# Mutating an antibody Fv against an Xcc1710-like domain

A glutamate on a strand of the target, paired with an arginine of the antibody, forms the signature salt bridge of this site. The target is an Xcc1710-like domain-containing protein from a Gammaproteobacteria bacterium, possibly just one domain of it. All structures and binding changes here come from a computational model, and none is measured.

Target sequence: MELTKDNSNNNNFIKNYENHIVYIGNSVYKKNIIISRRKIDVWNIIGIESLSIDDFSLILDLNPEIVIVGTGDKFLSPNPEILYNLNNNNIGLEYMITESACKTFNVLLSENRNVVAALYL

Starting Fv: VH: QVQLVESGGGLVQPGGSLRLSCAASGFSISFLQMSWVRQAPGKGLEWVSAIGGGAGDTYYADSVKGRFTISRDNSKNTLYLQMNSLRAEDTAVYYCARLGGSSYYEELIGVWGQGTLVTVSS VL: QSALTQPASVSGSPGQSITISCTGTSSDVEYLRYVSWYQQHPGKAPKLMIYGDKYRPSGVSNRFSGSKSGNTASLTISGLQAGDEADYYCSSEAYGEPYHVFGTGTKVEIK

Computed backbone of the complex, before any changes:
Amino acid sequence: MELTKDNSNNNNFIKNYENHIVYIGNSVYKKNIIISRRKIDVWNIIGIESLSIDDFSLILDLNPEIVIVGTGDKFLSPNPEILYNLNNNNIGLEYMITESACKTFNVLLSENRNVVAALYL
Amino acid sequence: QVQLVESGGGLVQPGGSLRLSCAASGFSISFLQMSWVRQAPGKGLEWVSAIGGGAGDTYYADSVKGRFTISRDNSKNTLYLQMNSLRAEDTAVYYCARLGGSSYYEELIGVWGQGTLVTVSS
Amino acid sequence: QSALTQPASVSGSPGQSITISCTGTSSDVEYLRYVSWYQQHPGKAPKLMIYGDKYRPSGVSNRFSGSKSGNTASLTISGLQAGDEADYYCSSEAYGEPYHVFGTGTKVEIK
């Protein structure tokens, strides 16, 4: 009997977010991550309040249509220079608390959009 | 064409209720931060409320907390402001807007509707 | 709710440059966070001229420039024209807060 699905389900849909932990497939993530349809990377940032354009280098390499930034449990605004630089590269940028970012990522992924989420946990 | 259109304004007595609508066209509001801003006649701009992207966390100015409720209906691409327990000082033109900050497209930064007048008077 | 302080009016002659100031006056706006500037003609909705302290949206003339130093932001209009006669408002996000505060407004007059 062929499994019809591990390959058809290798999209990185987020199963759950709770207690600062993200659940994707059978994996658990407790560190900040950058997530796209097929890739998950560690997001090595000093802190969510001190983001710079250099913290988006992996995201620029992925060249998504849109980046969803999850800012943790409370709203934070990043430096407008980040917004300006991403828009100049034709990359959309939206910020929200991490719980909302997880839900929004799944919706955009299900619509076959080229989305990246950068999640502060 | 990107456009926001408010409706639902009118004359209402103190203590009354009113629901404002803001219909968006040319873009989807489903994951965008959207705001209400008001302007009393002859006065300046005052931020009233915002709804966040995604799950839609809500935020209110102290002057309206507990009386006003922001919401949206993604299937109608429409933002709402439910205003209860209205007071004379709530008399203003109410705008829906994308305020400065993050944006999915640059043309969405700073998009405002035309406004709808709310008058609270006996 | 606090408001950012702006002069009530500023005037200039055609072709001159003028500057409008915007200063935080309370703990909610003690620091100016990402400042925007809006132009409003009578009976019209505000139009965004500057966001993020100094960035112009597409379609806004480079005669408009924004800057910020300390707790004061400035909008400069160079080459003043009749169409620039309007009310101008600054706004800021509160530091660490998800809400906005508008300035008191400045009427620009051409003389």
């Amino acid at each position: 009997m062929e499994l019809t699905k591990d390959n058809s389900n290798n999209n990185n849909f987020i199963k759950n977010y709770e207690n600062h932990i993200v659940y994707i497939g059978n994996s658990v993530y407790k560190k900040n991550i950058i997530i796209s349809r097929r890739k998950i990377d560690v997001w090595n940032i000093i802190g969510i309040e001190s983001l710079s354009i250099d913290d988006f280098s992996l995201i620029l390499d992925l060249n998504p249509e849109i980046v969803i930034v999850g800012t943790g449990d409370k709203f934070l605004s990043p430096n407008p220079e980040i917004l300006y630089n991403l828009n100049n590269n034709n990359i959309g940028l939206e910020y929200m608390i991490t719980e909302s970012a997880c839900k929004t990522f799944n919706v955009l992924l299900s619509e076959n959009r080229n989305v990246v989420a950068a999640l502060y946990l | 064409q990107v456009q926001l259109v408010e409706s639902g304004g009118g004359l209402v007595q103190p203590g009354g209720s009113l629901r404002l609508s803001c219909a968006a066209s040319g873009f989807s509001i489903s994951f965008l931060q959207m705001s209400w801003v008001r302007q009393a006649p002859g006065k300046g701009l005052e931020w009233v409320s915002a709804i966040g992207g995604g799950a839609g966390d809500t935020y209110y100015a102290d002057s309206v907390k507990g009386r006003f409720t922001i919401s949206r209906d993604n299937s109608k691409n429409t933002l709402y402001l439910q205003m209860n327990s209205l007071r004379a000082e709530d008399t203003a033109v109410y705008y829906c807007a994308r305020l400065g900050g993050s944006s999915y497209y640059e043309e969405l930064i700073g998009v405002w509707g035309q406004g709808t007048l709310v008058t609270v008077s006996s | 709710q606090s408001a950012l302080t702006q002069p009530a009016s500023v005037s200039g002659s055609p072709g001159q440059s003028i500057t409008i100031s915007c200063t935080g006056t309370s703990s909610d706006v003690e620091y100016l966070r990402y400042v925007s500037w809006y132009q409003q003609h009578p009976g019209k909705a505000p139009k965004l001229m500057i966001y993020g302290d100094k960035y112009r949206p597409s379609g806004v003339s480079n005669r408009f420039s924004g800057s910020k130093s300390g707790n004061t932001a400035s909008l400069t209009i160079s080459g003043l024209q009749a169409g620039d006669e309007a009310d101008y408002y600054c706004s800021s996000e509160a530091y660490g807060e998800p809400y906005h505060v508008f300035g008191t407004g400045t009427k620009v007059e051409i003389k």

Numbering is sequential along each chain. Antibody residues are marked heavy or light, and all others belong to the target.

The salt bridge joins heavy R98 to E94. Nearby, heavy F31 rests against I66 and T104, while light Y34 and Y55 cover the stretch from S77 to Y84. The starting Fv is the first lead.

## Design 1: heavy G54->Y/S102->Y

With heavy G54->Y/S102->Y, binding is predicted to weaken sharply. Heavy G54, in CDR-H2, only grazes M96, S100 and T104, and heavy S102, in CDR-H3, sits loosely by L83 and the L93–Y95 strand. The mutant has no reliable pose. Either ring might crowd the interface, and this pair alone cannot say which.

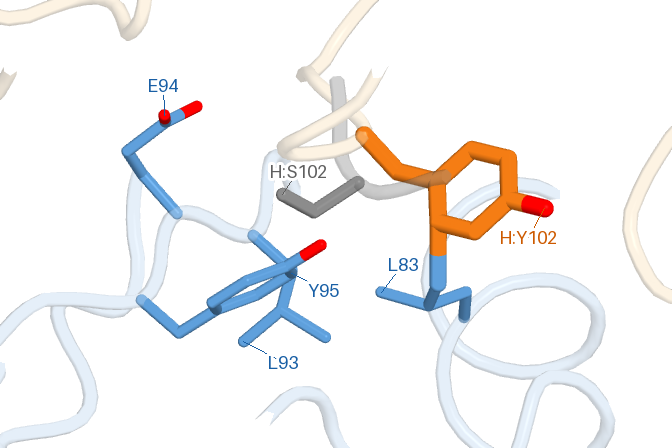
Heavy S102->Y beside L83, L93, E94 and Y95, with the old side chain gray, the new one orange and target residues blue. Dashes in these pictures mark polar contacts in a single prediction; the description keeps to bonds found in a majority of the models.

## Design 2: heavy G54->Y/I109->R

Heavy G54->Y/I109->R is predicted to benefit binding. Heavy Y54 lies along the helix at K103, T104 and V107, with a backbone hydrogen bond to T104. In CDR-H3, heavy R109 hydrogen-bonds to N87, which the isoleucine hardly reached. Heavy F31 also gains I68.

A ring suits the helix's nonpolar patch and a long donor suits the asparagine, though their contributions cannot be separated. Since tyrosine fits at heavy 54 here, heavy S102->Y becomes the likelier problem in design 1. This design is now the current lead.

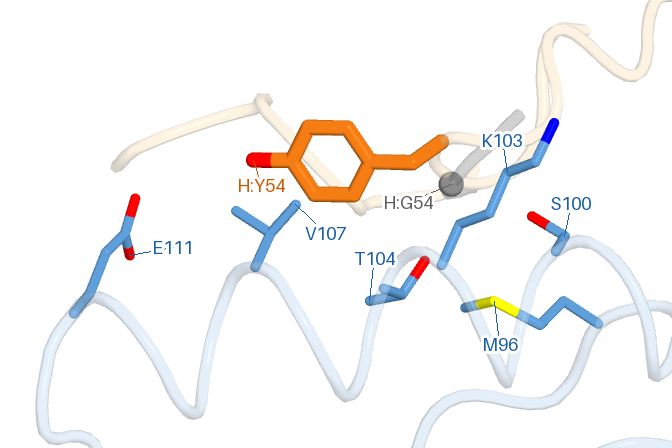
Heavy G54->Y with M96, S100, K103, T104 and V107.

## Design 3: heavy G53->V

Heavy G53->V is expected to make a worse binder. The valine engages M96, which the glycine only brushed, but heavy F31 loses I68 and E94, and heavy Y54 no longer nestles against T104. A branched side chain in this part of CDR-H2 seems to displace more valuable neighbors.

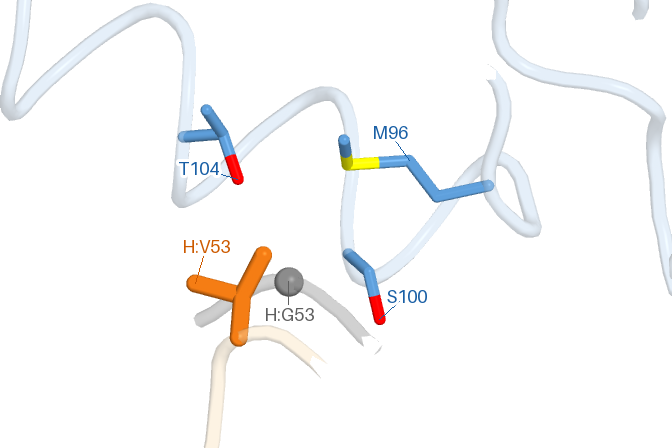
Heavy G53->V with M96, S100 and T104.

## Design 4: heavy F31->K/light G96->Y

Once heavy F31->K/light G96->Y is introduced, the modelled interaction weakens greatly. Heavy F31, in CDR-H1, fills a largely hydrophobic patch of I66, I68, E94, T104 and L108. Light G96, in CDR-L3, skims K74 and F75. No dependable pose remains. Burying a charge among aliphatic residues is a plausible cause, as is forcing a ring into the glycine's place.

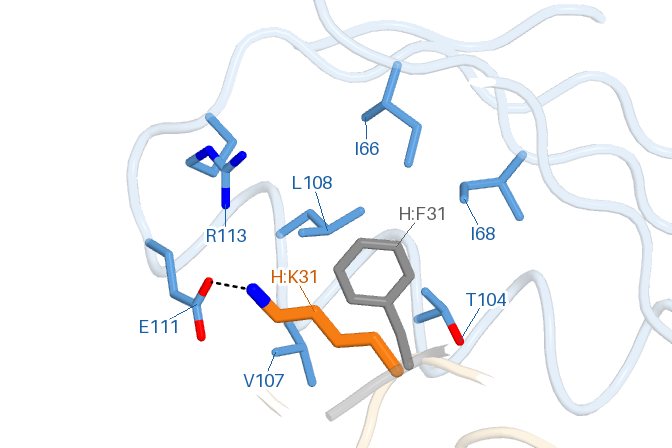
Heavy F31->K with I66, I68, T104, V107 and L108.

## Design 5: heavy F31->L/light R33->P

The predicted affinity of heavy F31->L/light R33->P sinks far below the current lead, and the model cannot place the mutant with confidence. Leucine is hydrophobic but lacks the ring's breadth. Proline cannot make the hydrogen bond that light R33 gives S77, and it may bend CDR-L1. Either change could be responsible.

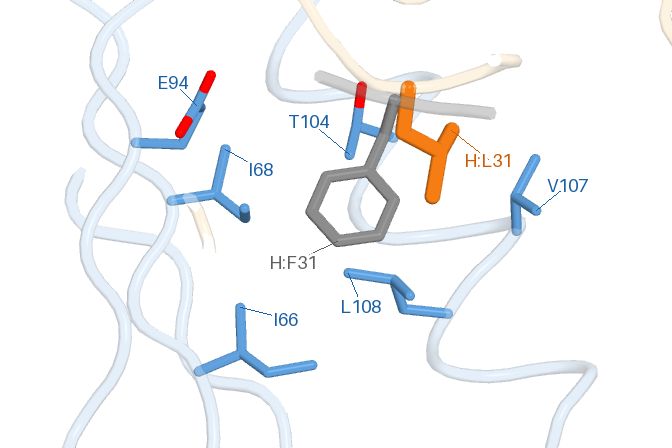
Heavy F31->L with I66, I68, E94, T104 and L108.

## Design 6: light Y34->L/Y55->H

With light Y34->L/Y55->H, binding is expected to fall steeply. In the current lead, light Y34 of CDR-L1 covers P78, N79 and P80, and light Y55 of CDR-L2 meets P80 and Y84. The mutant's pose is unresolved. Prolines stack well against aromatic faces, so shrinking both residues around P80 probably removes important support.

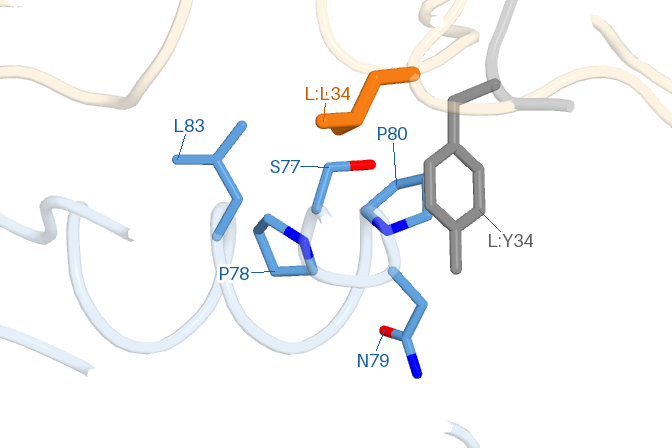
Light Y34->L with S77, P78, N79, P80 and L83.

## Design 7: heavy Q33->V/G52->S

Heavy Q33->V/G52->S is predicted to improve binding. Heavy Q33, in CDR-H1, made only glancing contact with F75 and E94. The valine sits against F75 and forms a backbone hydrogen bond to E94. Heavy S52 comes just within reach of F75, Y95 and M96, where the glycine had no stable contact.

Heavy Y54 gives up K103 and heavy A55 loosens from S100. A compact hydrophobe beside F75 may outweigh those losses, although the serine could also contribute. Both mutations enter the current lead.

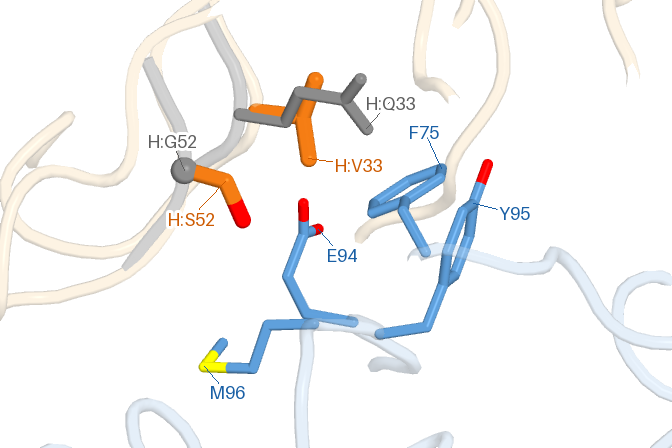
Heavy Q33->V/G52->S with F75, E94, Y95 and M96.

## Design 8: heavy D57->W/S103->I

Heavy D57->W/S103->I is modelled as a much worse binder. Heavy D57, in CDR-H2, touches I97 and hydrogen-bonds to S100, while heavy S103, in CDR-H3, lies lightly against N87, G92 and L93. The mutant finds no convincing pose, perhaps because one or both of these small polar positions cannot take a bulky hydrophobe.

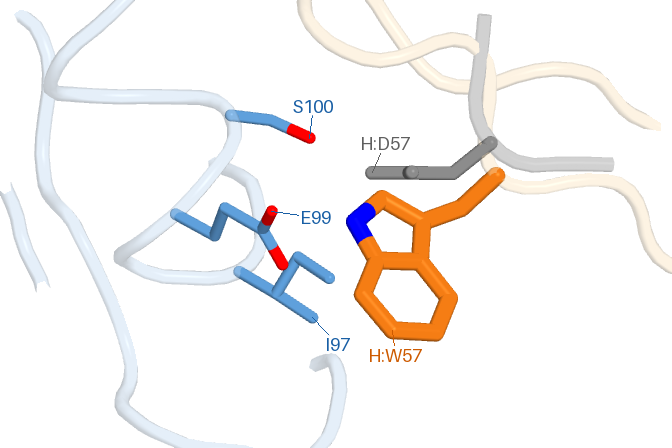
Heavy D57->W, overlaid on the earlier design's pose, with I97, E99 and S100.

## Design 9: heavy A55->V/light G96->A

After heavy A55->V/light G96->A, the modelled interaction stays about the same. Heavy V55 firms up a faint contact with K103, and light A96 remains marginal at K74 and F75. Heavy Y104 and Y105 gain hydrogen bonds, while heavy L32 loses E94. These modest enlargements appear tolerated but bring no net gain, so neither is kept.

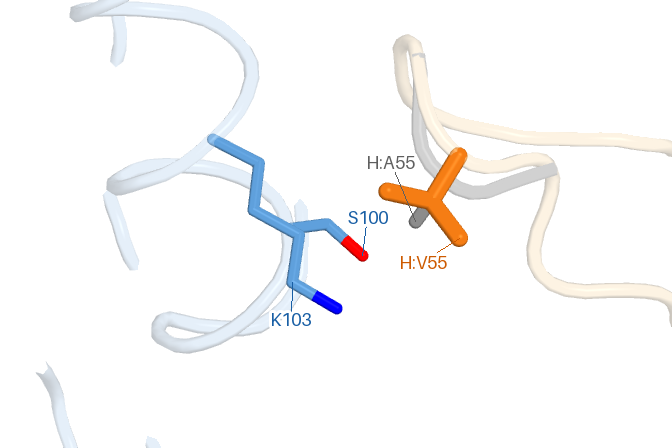
Heavy A55->V with S100 and K103.

## Design 10: light Y99->R

The computed affinity of light Y99->R rises above the current lead. Neither residue makes a lasting target contact from this CDR-L3 position, so direct contacts do not explain the gain. Light E93 does settle against S77, and light Y95 against L76, which suggests a shift in the loop. The arginine is carried forward.

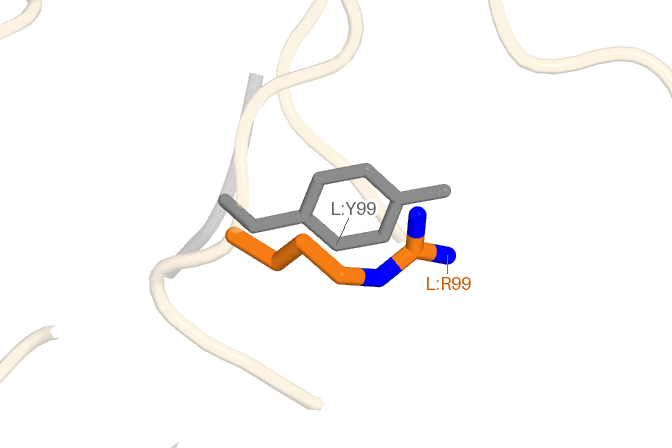
Light Y99->R, with no target residue near enough to draw.

## Design 11: heavy V33->I

If heavy V33->I is introduced, predicted binding changes little. Isoleucine keeps F75, adds Y95 and makes a backbone hydrogen bond to E94, but light E93 fits less closely against S77. Either branched hydrophobe seems acceptable, and valine stays.

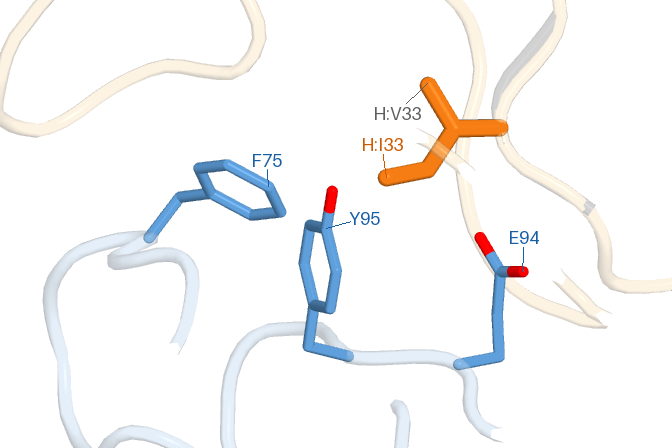
Heavy V33->I with F75, E94 and Y95.

## Design 12: heavy L32->I

Heavy L32->I is predicted to be neutral. Both isomers lean on E94 from CDR-H1, presumably offering similar nonpolar surface. The current lead is unchanged.

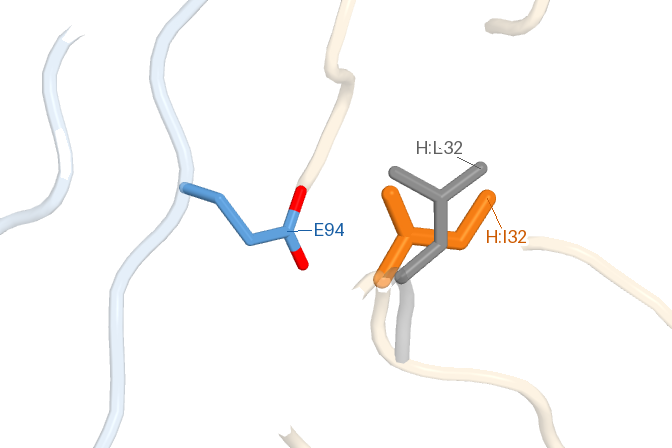
Heavy L32->I with E94.

## Design 13: heavy V33->E/Y54->I

Heavy V33->E/Y54->I is predicted to be a worse binder. Heavy E33 makes a backbone hydrogen bond to E94 but loses F75, and it brings a negative charge near the target's glutamate. Heavy I54 preserves the tyrosine's contacts with T104 and V107 and adds K103. This points toward heavy E33 as the cause, without isolating it.

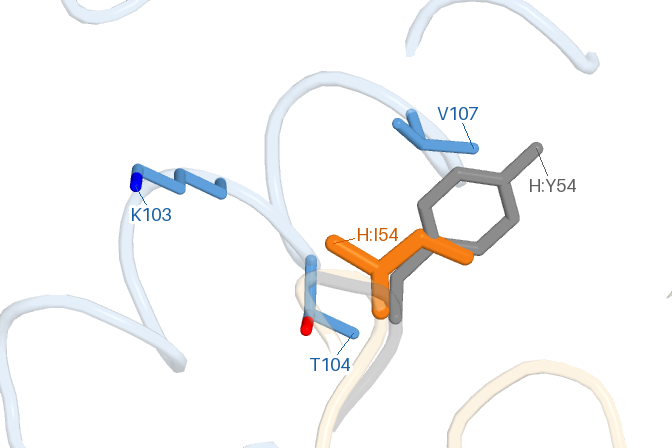
Heavy Y54->I with K103, T104 and V107.

## Design 14: light Y34->D

Once light Y34->D is introduced, the modelled interaction weakens. Aspartate still reaches P80 but lets go of P78 and N79. A short, charged side chain is probably a poor substitute for a ring across this proline-rich stretch, consistent with design 6.

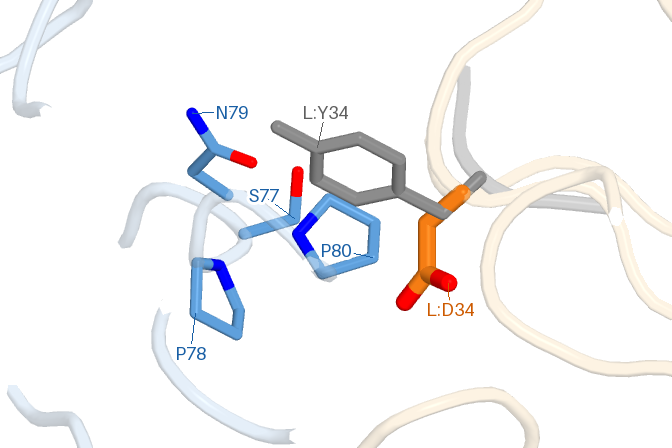
Light Y34->D with S77, P78, N79 and P80.

## Design 15: heavy L32->Y/light Y95->M

The expected affinity of heavy L32->Y/light Y95->M drops well below the current lead. Heavy Y32 retains only a trace of the leucine's contact with E94. In CDR-L3, light M95 keeps L76 but, lacking the hydroxyl and ring, loses both the hydrogen bond and the packing with E49. Light E93 also loosens from S77. Both mutations cost contacts, so both are suspect.

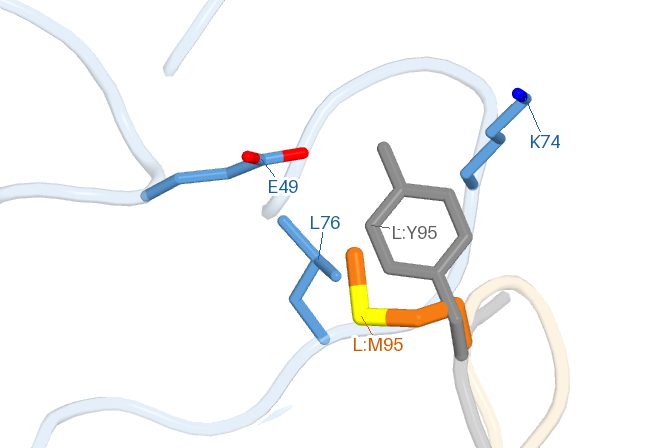
Light Y95->M with E49, K74 and L76.

## Design 16: heavy Y104->K/light P98->G

With heavy Y104->K/light P98->G, binding is predicted to weaken markedly. At heavy 104 in CDR-H3, the tyrosine's contact with G92 gives way to a salt bridge with E65 and contact with N90. Light G98 largely loses the proline's hold on F75, and it may make CDR-L3 more flexible. Heavy S102 and light Y34 gain contacts, but these and the new salt bridge apparently cannot offset the losses.

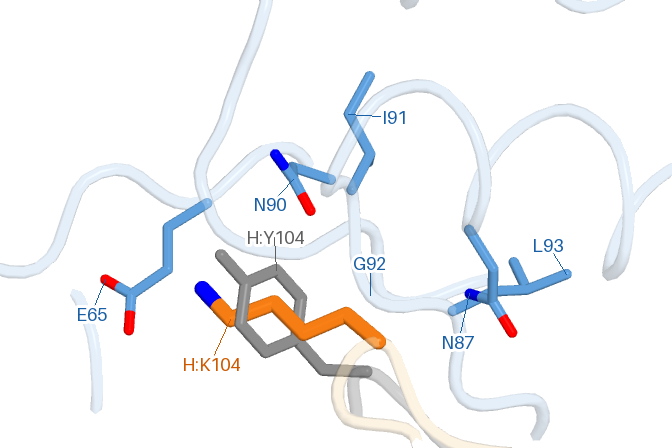
Heavy Y104->K with E65, N87, N90, G92 and L93.

## Design 17: heavy D57->P/S102->T

Heavy D57->P/S102->T is predicted to leave binding about level. Heavy P57 keeps I97 and loses the hydrogen bond to S100, but the backbone of heavy G56 supplies one, possibly compensating. Heavy T102 grazes L83 where the serine grazed P78. Neither mutation is kept.

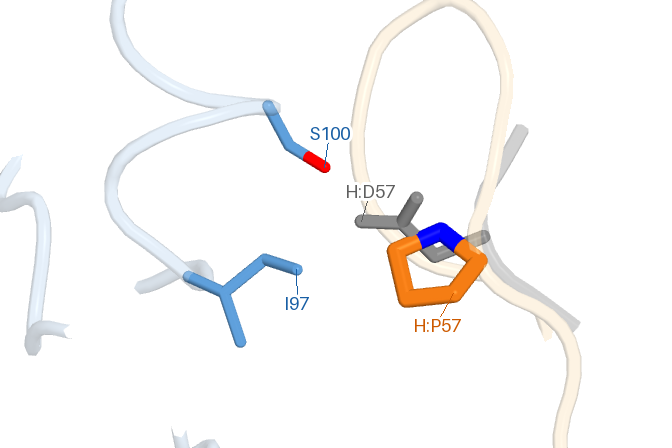
Heavy D57->P with I97 and S100.

## The resulting Fv

Design 10 is the best overall, with a confidently modelled interface and predicted binding far better than the start. It carries heavy Q33->V/G52->S/G54->Y/I109->R and light Y99->R.

Final Fv: VH: QVQLVESGGGLVQPGGSLRLSCAASGFSISFLVMSWVRQAPGKGLEWVSAISGYAGDTYYADSVKGRFTISRDNSKNTLYLQMNSLRAEDTAVYYCARLGGSSYYEELRGVWGQGTLVTVSS VL: QSALTQPASVSGSPGQSITISCTGTSSDVEYLRYVSWYQQHPGKAPKLMIYGDKYRPSGVSNRFSGSKSGNTASLTISGLQAGDEADYYCSSEAYGEPRHVFGTGTKVEIK

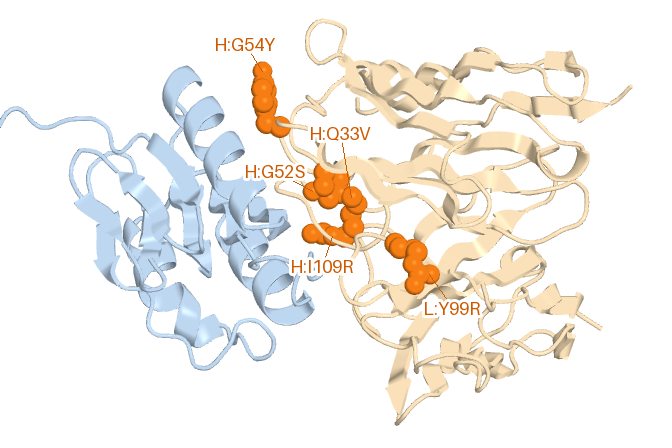
The final complex, with the target pale blue, the binder pale orange and side chains that differ from the start as orange spheres.

## What this target wants

The predictions favor a heavy chain that surrounds its R98 salt bridge to E94 with nonpolar surface. That means phenylalanine at heavy 31 for I66, I68 and L108, leucine or isoleucine at heavy 32, and valine or isoleucine at heavy 33 for F75. Tyrosine at heavy 54 covers T104 and V107, and arginine at heavy 109 reaches N87. Heavy Y104 stays against G92.

On the light chain, they favor aromatic Y34 and Y55 around P80, polar R33 and E93 at S77, Y95 for E49 and L76, and P98 against F75. Arginine at light 99 appears to help indirectly.

The clearest changes to avoid are valine at heavy 53 and aspartate at light 34. Paired mutations argue, less certainly, against charge at heavy 31 or 33 and against bulk at heavy 57, 102 or 103 and light 96. In these models, an added contact, even a salt bridge, is no gain when existing packing is lost alongside it.